# Nanobody mutations against a Pirellulaceae protein

The target is a putative restriction endonuclease domain-containing protein from Pirellulaceae.

Target sequence: MNDVIGGRIGDSGAVRESDDTSYRLMTAEEYQVAQGLPPSSELIQGKVVAMNQPSISHGAICLEIAYLLKVHCKKHECGTVFGNDAGILVRRDPDSVRGADVAYCSYQRMPKEKVPDSYDAPAPEVVFEVLSKTDRWSQTHIKIGEYLGIDVLVVCVVDPKQRTVRLFRGDGSDTVLTENDTIELPEIQPTFQAKVSEFFT

Starting nanobody, numbered sequentially along the chain: QVKLEESGGGLVQAGGSLRLSCAASGSISSLNRTGWFRQAPGKEREFVADIVGSRGFKYYADSVKGRFTIYRDNYKNTVYLQMNSLKPEDTAVYYCNANRYGSRDDYWGQGTQVTVSS

Modelled complex:
């Protein structure tokens, strides 16, 4: 239980361990280069957590959202669209790295020629999270709070079962959009618009 | 370990108010999320409200938005649910629920009954 040797030599920011079963909490930097990780994972408060592979329908919805955003951003040269569980550093000490389903980061926050390879990058303005059948509200709200806490401007939670999008903003507002509504995201400039039903096609 | 203890439930007429309290035995600031679920007889447990992170982001179910307010008092180590304009459909057992930093597991209180009479 008690580790006779305190701290690991040579690890910047890795000094830590204070408890009885102890195990070093992993930094985002250590996580990025770690060997033997699950095929899909996140770093949650210093611990690697395996994630289930998404369903085909989840992947199709994510791809459609990314497509609509990418078309807009190529036309207007207004930012970088990324997904595929790209790691976003949402917390330090202990560190958390979340895999985003789809995200947009303006060129103002992240210049086109300076897209970093590290998880410690400028926060995107917009994150989309597509719910799976196993998602719990407690875990979803934790992720929303983490994103808003690093100055993501809007988190768009897409519910494939209800065919809705709920928009969470840092002022505490949330708005539910149904399939027949148009999503409008002025956080993307010029304003991105799409009918919600397009995400599910 | 964290223990959660609810109080403040009771019987109230429609249109009335109640305030529920959830006291944590450890520091409430060690919890990543604290909130409330409710369960009416014969129904599945449903989300009501929570407060998340050190900045205290608040979220509400649509059925209670504008009527219920969640807030946290770190000094008293307690999360409160102010319930106004209560309706008979708010009748349920209300459970405090929390997540600790570094854990995916939920902690649950024993529940407190809220009954709204017409």
């Amino acid at each position: 239980m008690n580790d006779v040797i305190g701290g690991r030599i040579g690890d910047s920011g890795a000094v830590r361990e204070s408890d009885d079963t102890s195990y070093r909490l992993m930094t985002a930097e250590e996580y990025q280069v770690a060997q033997g990780l699950p095929p899909s994972s996140e770093l949650i408060q210093g611990k690697v957590v395996a994630m289930n592979q998404p369903s085909i329908s989840h992947g199709a919805i994510c791809l459609e959202i990314a497509y609509l955003l990418k078309v807009h951003c190529k036309k207007h040269e207004c930012g970088t669209v990324f997904g595929n569980d790209a790691g976003i550093l949402v917390r330090r000490d202990p560190d958390s790295v979340r895999g985003a389903d789809v995200a947009y980061c303006s060129y103002q926050r992240m210049p086109k020629e300076k897209v970093p390879d590290s998880y410690d990058a400028p926060a995107p303005e917009v994150v989309f999270e597509v719910l799976s059948k196993t998602d719990r509200w407690s875990q979803t709200h934790i992720k929303i709070g983490e994103y808003l806490g690093i100055d993501v401007l809007v988190v768009c939670v897409v519910d494939p079962k209800q065919r809705t999008v709920r928009l969470f903003r840092g002022d505490g507002s949330d708005t539910v959009l149904t399939e027949n509504d148009t999503i409008e995201l002025p956080e993307i400039q010029p304003t991105f618009q799409a009918k919600v039903s397009e995400f599910f096609t | 370990q964290v223990k959660l203890e609810e109080s403040g439930g009771g019987l109230v007429q429609a249109g009335g108010s109640l305030r529920l309290s959830c006291a944590a035995s450890g520091s409430i600031s060690s919890l990543n999320r604290t909130g409330w679920f409710r369960q009416a007889p014969g129904k599945e447990r449903e989300f009501v409200a929570d407060i998340v992170g050190s900045r205290g982001f608040k979220y509400y179910a649509d059925s209670v938005k504008g009527r219920f307010t969640i807030y946290r008092d770190n000094y008293k180590n307690t999360v409160y649910l102010q319930m106004n304009s209560l309706k008979p459909e708010d009748t349920a057992v209300y459970y405090c629920n929390a997540n600790r930093y570094g854990s995916r597991d939920d902690y649950w209180g024993q529940g407190t009954q809220v009954t709204v009479s017409s």

Every structure here, and every rise or fall in affinity, is a computed estimate rather than a measurement.

## CDR2 and CDR3 near target G145, Q45 and H141

The first variant carries F57S in CDR2, and predicted affinity decreases. Binder F57 lies against target G145, L148 and G149, where the glycines leave room for a flat ring. A small, polar serine probably covers this patch poorly, and the variant has no reliable modelled pose. The starting design remains the current lead.

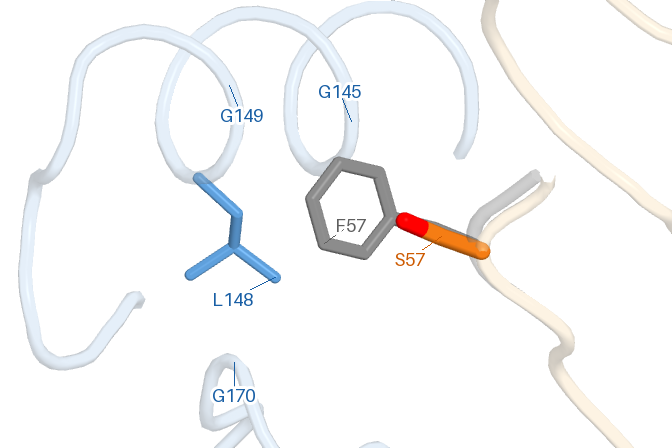
Binder F57S near target G145, L148 and G149, with the old side chain gray, the new one orange and target residues blue. In every panel, a dashed line is a polar contact in that particular model; a bond that most other predictions lack is treated as absent in the text.

G102K, in CDR3, lowers predicted affinity. Binder G102 makes a backbone hydrogen bond to target Q45, whereas the lysine variant cannot be placed with confidence. Glycine adopts backbone angles that other residues resist, which may matter here.

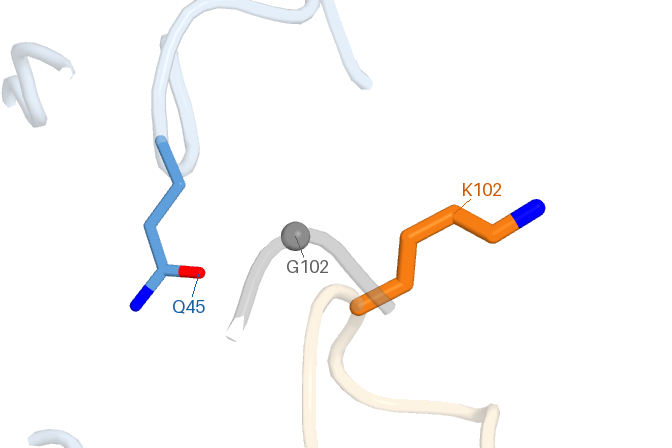
Binder G102K beside target Q45.

With G102L, predicted affinity also decreases, and the pose is again uncertain. Since charged and hydrophobic replacements both lose, position 102 probably needs glycine's small size or flexibility.

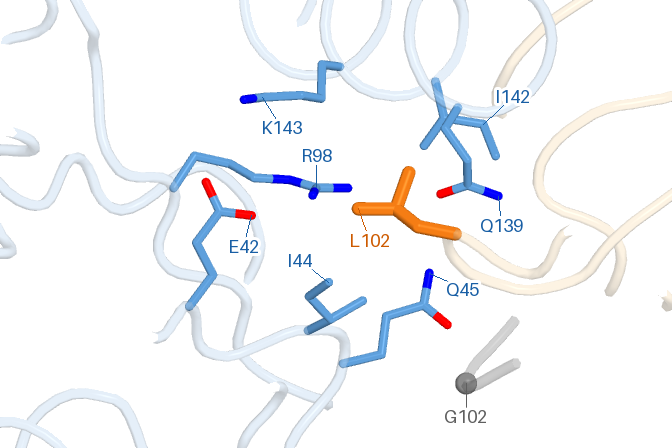
Binder G102L near target I44, Q45 and I142.

D50H in CDR2 brings a decrease in predicted affinity. Binder D50 rests against target H141 and hydrogen-bonds to it. Histidine is bulkier and lacks the negative charge, so it may partner that ring less well. No dependable pose emerges.

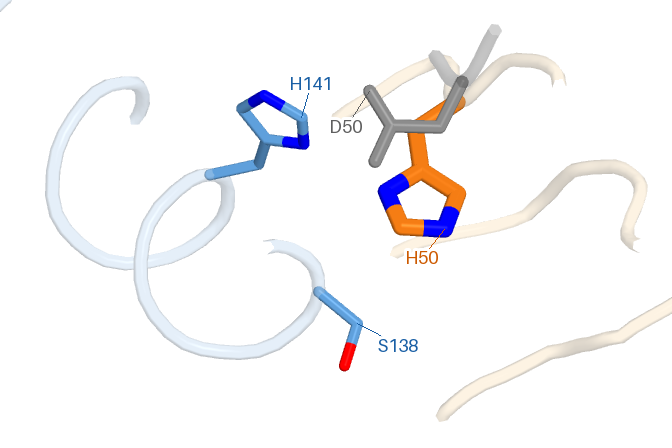
Binder D50H near target S138 and H141.

## The target's H141 helix and Q45 loop

The next variant combines R33T, D50T and S103Y, and predicted affinity decreases. In the current lead, R33 of CDR1 packs against target S138 and I142, D50 engages target H141, and S103 of CDR3 only grazes target Q45. The threonines may be too short to keep the helix contacts, but with the pose unresolved, no single mutation can be blamed.

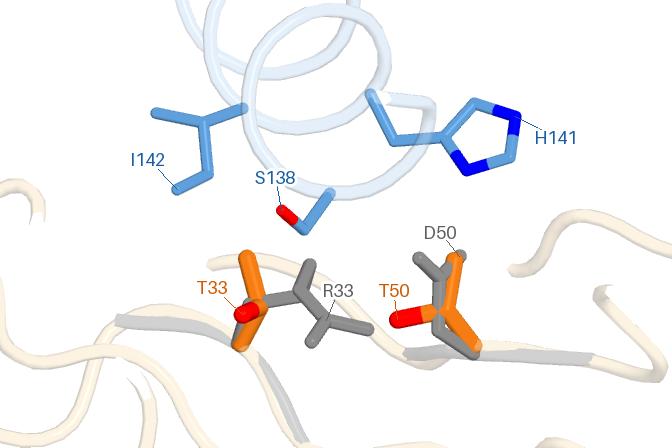
Binder R33T and D50T near target S138, H141 and I142.

Predicted affinity falls when N97S and Y101L are paired in CDR3. Binder N97 hardly reaches target S138, while Y101 sits against target Q45 and R91. A tyrosine ring suits such flat, polar side chains, making its loss the likelier cause, although the variant gives no firm pose to examine.

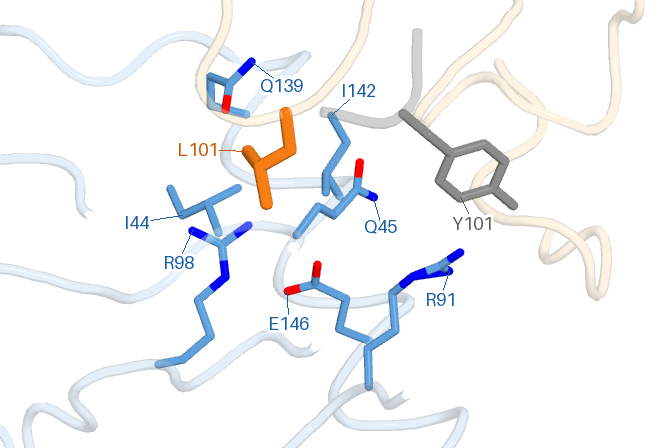
Binder Y101L near target I44, Q45 and R91.

For Y59R with R100L, the result is a decrease in predicted affinity. Binder Y59, in CDR2, nestles against target H141, I144 and F168, whereas R100, in CDR3, merely brushes target Q45. The model cannot settle on a pose. A charge on that largely hydrophobic patch is a plausible cause, though it is not tested alone.

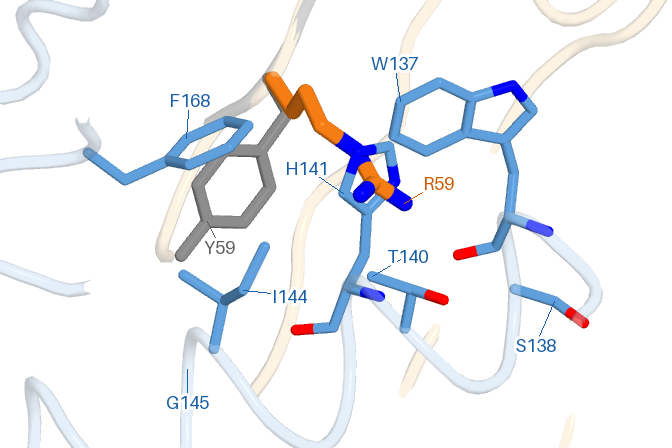
Binder Y59R near target H141, I144 and F168.

Together, K58P, R100K and Y101V decrease predicted affinity and leave the pose in doubt. Binder K58 has no lasting target contact and R100 very little, so suspicion again falls on removing the Y101 ring from target Q45 and R91. Proline could also distort the CDR2 backbone. The starting design is still the current lead.

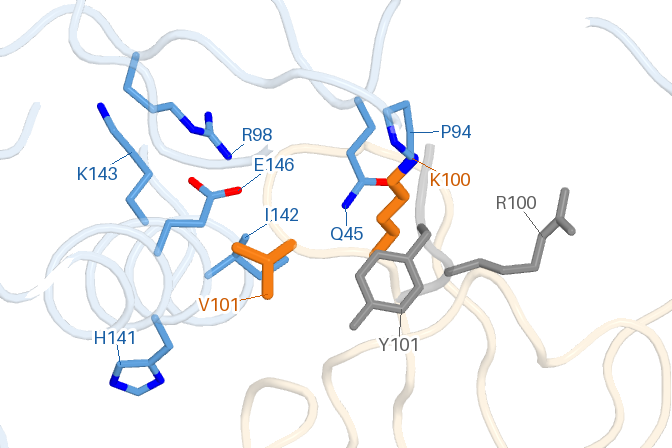
Binder Y101V and R100K near target Q45, R98 and I142.

## CDR3 and the target's R136 loop

D106E in CDR3 increases predicted affinity. Binder D106 forms a salt bridge with target R136, and E106 keeps it while adding a hydrogen bond to target S138. The extra methylene seems to bring both partners within reach, outweighing a lost backbone hydrogen bond between binder R104 and target R136. This variant becomes the current lead.

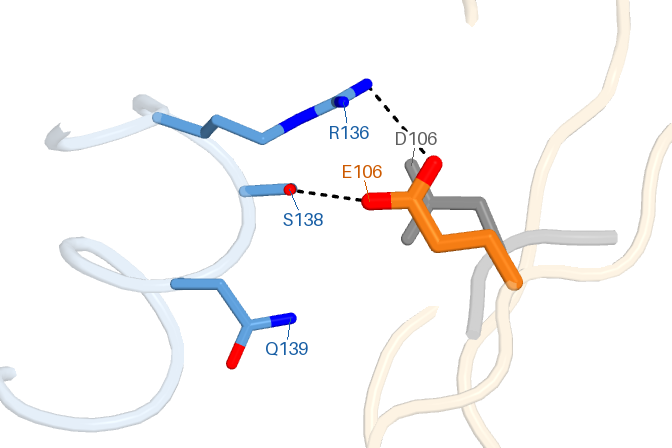
Binder D106E near target R136, S138 and Q139.

With R55T, G102L and E106R, predicted affinity decreases sharply. In the current lead, R55 of CDR2 hydrogen-bonds to the backbone of target L148 and G149 and forms a salt bridge with target D151. Threonine is shorter and uncharged, G102L has already lost on its own, and E106R puts a positive charge where target R136 had an acidic partner. Any of these could contribute, and the variant has no credible pose.

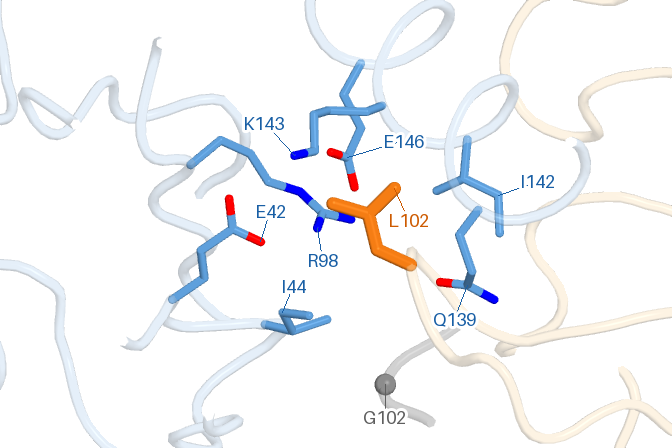
Binder G102L near target I44, R98 and I142.

## The helical face around target I142

A large decrease in predicted affinity follows R33H with V52T. Binder R33 covers target S138 and I142, while V52 of CDR2 touches target H141 and I142. Threonine keeps valine's shape but brings a hydroxyl to a nonpolar contact, and histidine may cover less of the helix. The pose is unreliable and the two effects cannot be separated.

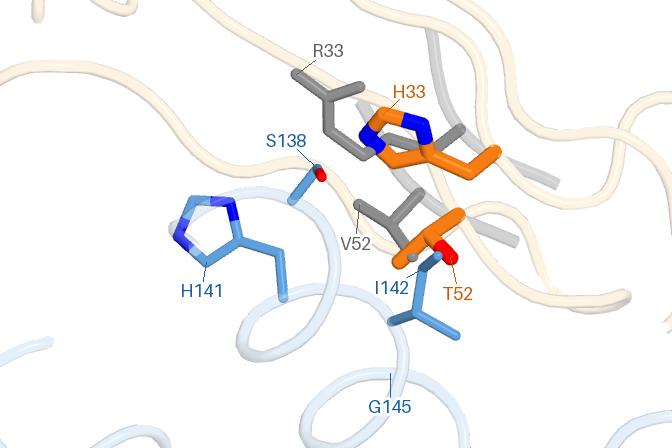
Binder V52T and R33H near target S138, H141 and I142.

Y59I and N99I together reduce predicted affinity steeply, with no clear placement on the target. Binder Y59 normally meets target H141, I144 and F168, and N99 of CDR3 lies against target I142. Isoleucine is hydrophobic but branched, so it may be a poor substitute for the flat ring at 59, although N99I could be equally responsible.

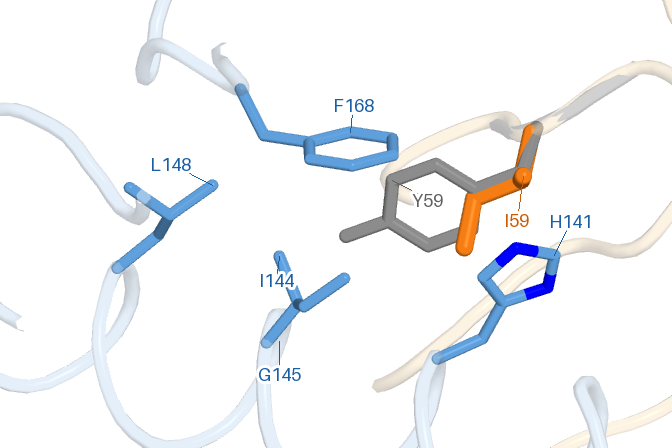
Binder Y59I near target H141, I144 and F168.

The CDR1 pair N32E and R33Y produces a large increase in predicted affinity. Binder N32 only skims target I142 and E146, but E32 forms a salt bridge with target R91. Y33 takes over arginine's packing against target S138 and I142, perhaps with a broader, firmer surface.

Binder Y101 also gains packing against target I44 and hydrogen bonds to target R91 and S96. Meanwhile, binder R55 loses its salt bridge to target D151, N99 its packing against target I142, and G102 its bond to target Q45. Neither mutation can take sole credit, and both join E106 in the current lead.

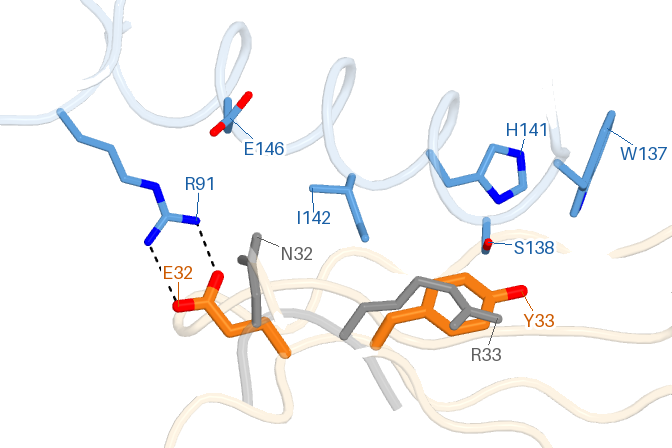
Binder R33Y and N32E near target R91, S138 and I142.

Y33K causes predicted affinity to decrease greatly. The ring that covers target S138 and I142 gives way to a thin, flexible, charged chain, and the pose is no longer well defined. This single mutation suggests that a broad side chain at 33 matters, so Y33 stays.

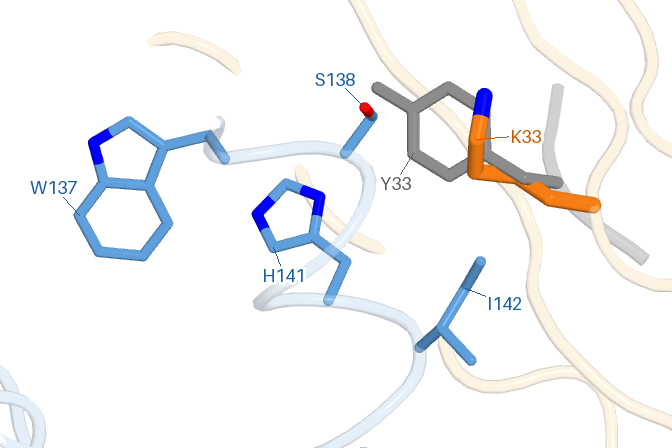
Binder Y33K near target S138, H141 and I142.

## CDR2 along target G145 and F168

With R55D, F57P and Y59F in CDR2, predicted affinity increases. Binder R55 packs against target G149 and bonds to its backbone, but D55 has no steady contact. P57 keeps phenylalanine's contact with target G145 while giving up L148, and unlike the earlier serine, it is nonpolar and rigid. F59 preserves tyrosine's packing against target H141, I144 and F168.

The pose shifts, bringing binder E32 near the like-charged target E146. Binder Y101 loses its packing against target I44 and R91 and its bond to target S96. These contacts do not explain the gain, and no mutation is isolated. All three are kept.

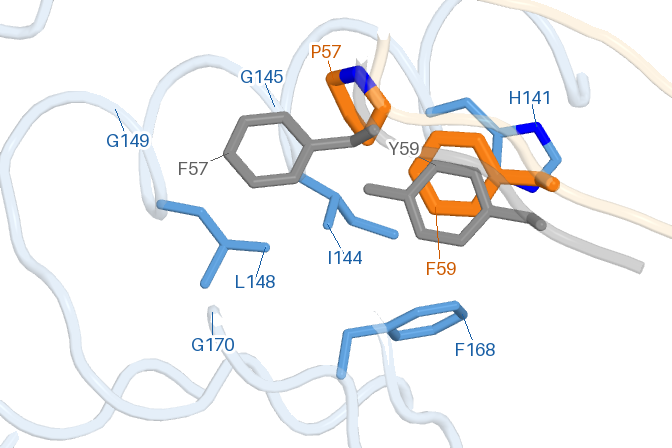
Binder Y59F and F57P near target H141, I144, G145 and F168.

## What this target wants from a binder

The best design carries N32E, R33Y, R55D, F57P, Y59F and D106E. Its modelled interface is confident, and its predicted affinity is far above that of the starting design.

Final sequence: QVKLEESGGGLVQAGGSLRLSCAASGSISSLEYTGWFRQAPGKEREFVADIVGSDGPKFYADSVKGRFTIYRDNYKNTVYLQMNSLKPEDTAVYYCNANRYGSRDEYWGQGTQVTVSS

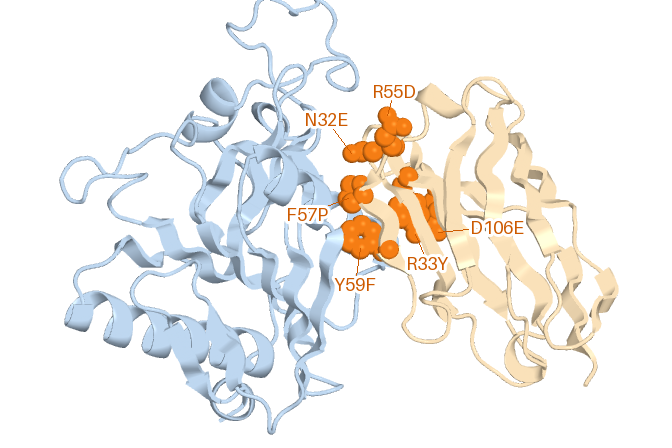
The whole final complex, with the target pale blue, the binder pale orange and side chains that differ from the start as orange spheres.

The predictions favor close coverage of the target helix from W137 to G145. They support tyrosine at binder position 33 against target S138 and I142, an aromatic ring at 59 against target H141, I144 and F168, and aspartate at 50 for target H141. Nonpolar binder residues F47, V52 and P57 complete this face.

Around it, the models favor acidic partners for target arginines: binder E106 with R136, and E32 with R91. The unmutated framework adds salt bridges from binder D62 to target R166 and from binder K65 to target D174. At target Q45, the predictions favor glycine at binder position 102 and, less certainly, tyrosine at 101.

The clearest mutations to avoid, each predicted to lose on its own, are lysine at 33, histidine at 50, serine at 57, and lysine or leucine at 102. Nonaromatic residues at 59 or 101 and arginine at 106 also look unfavorable, though that evidence comes only from combined mutations.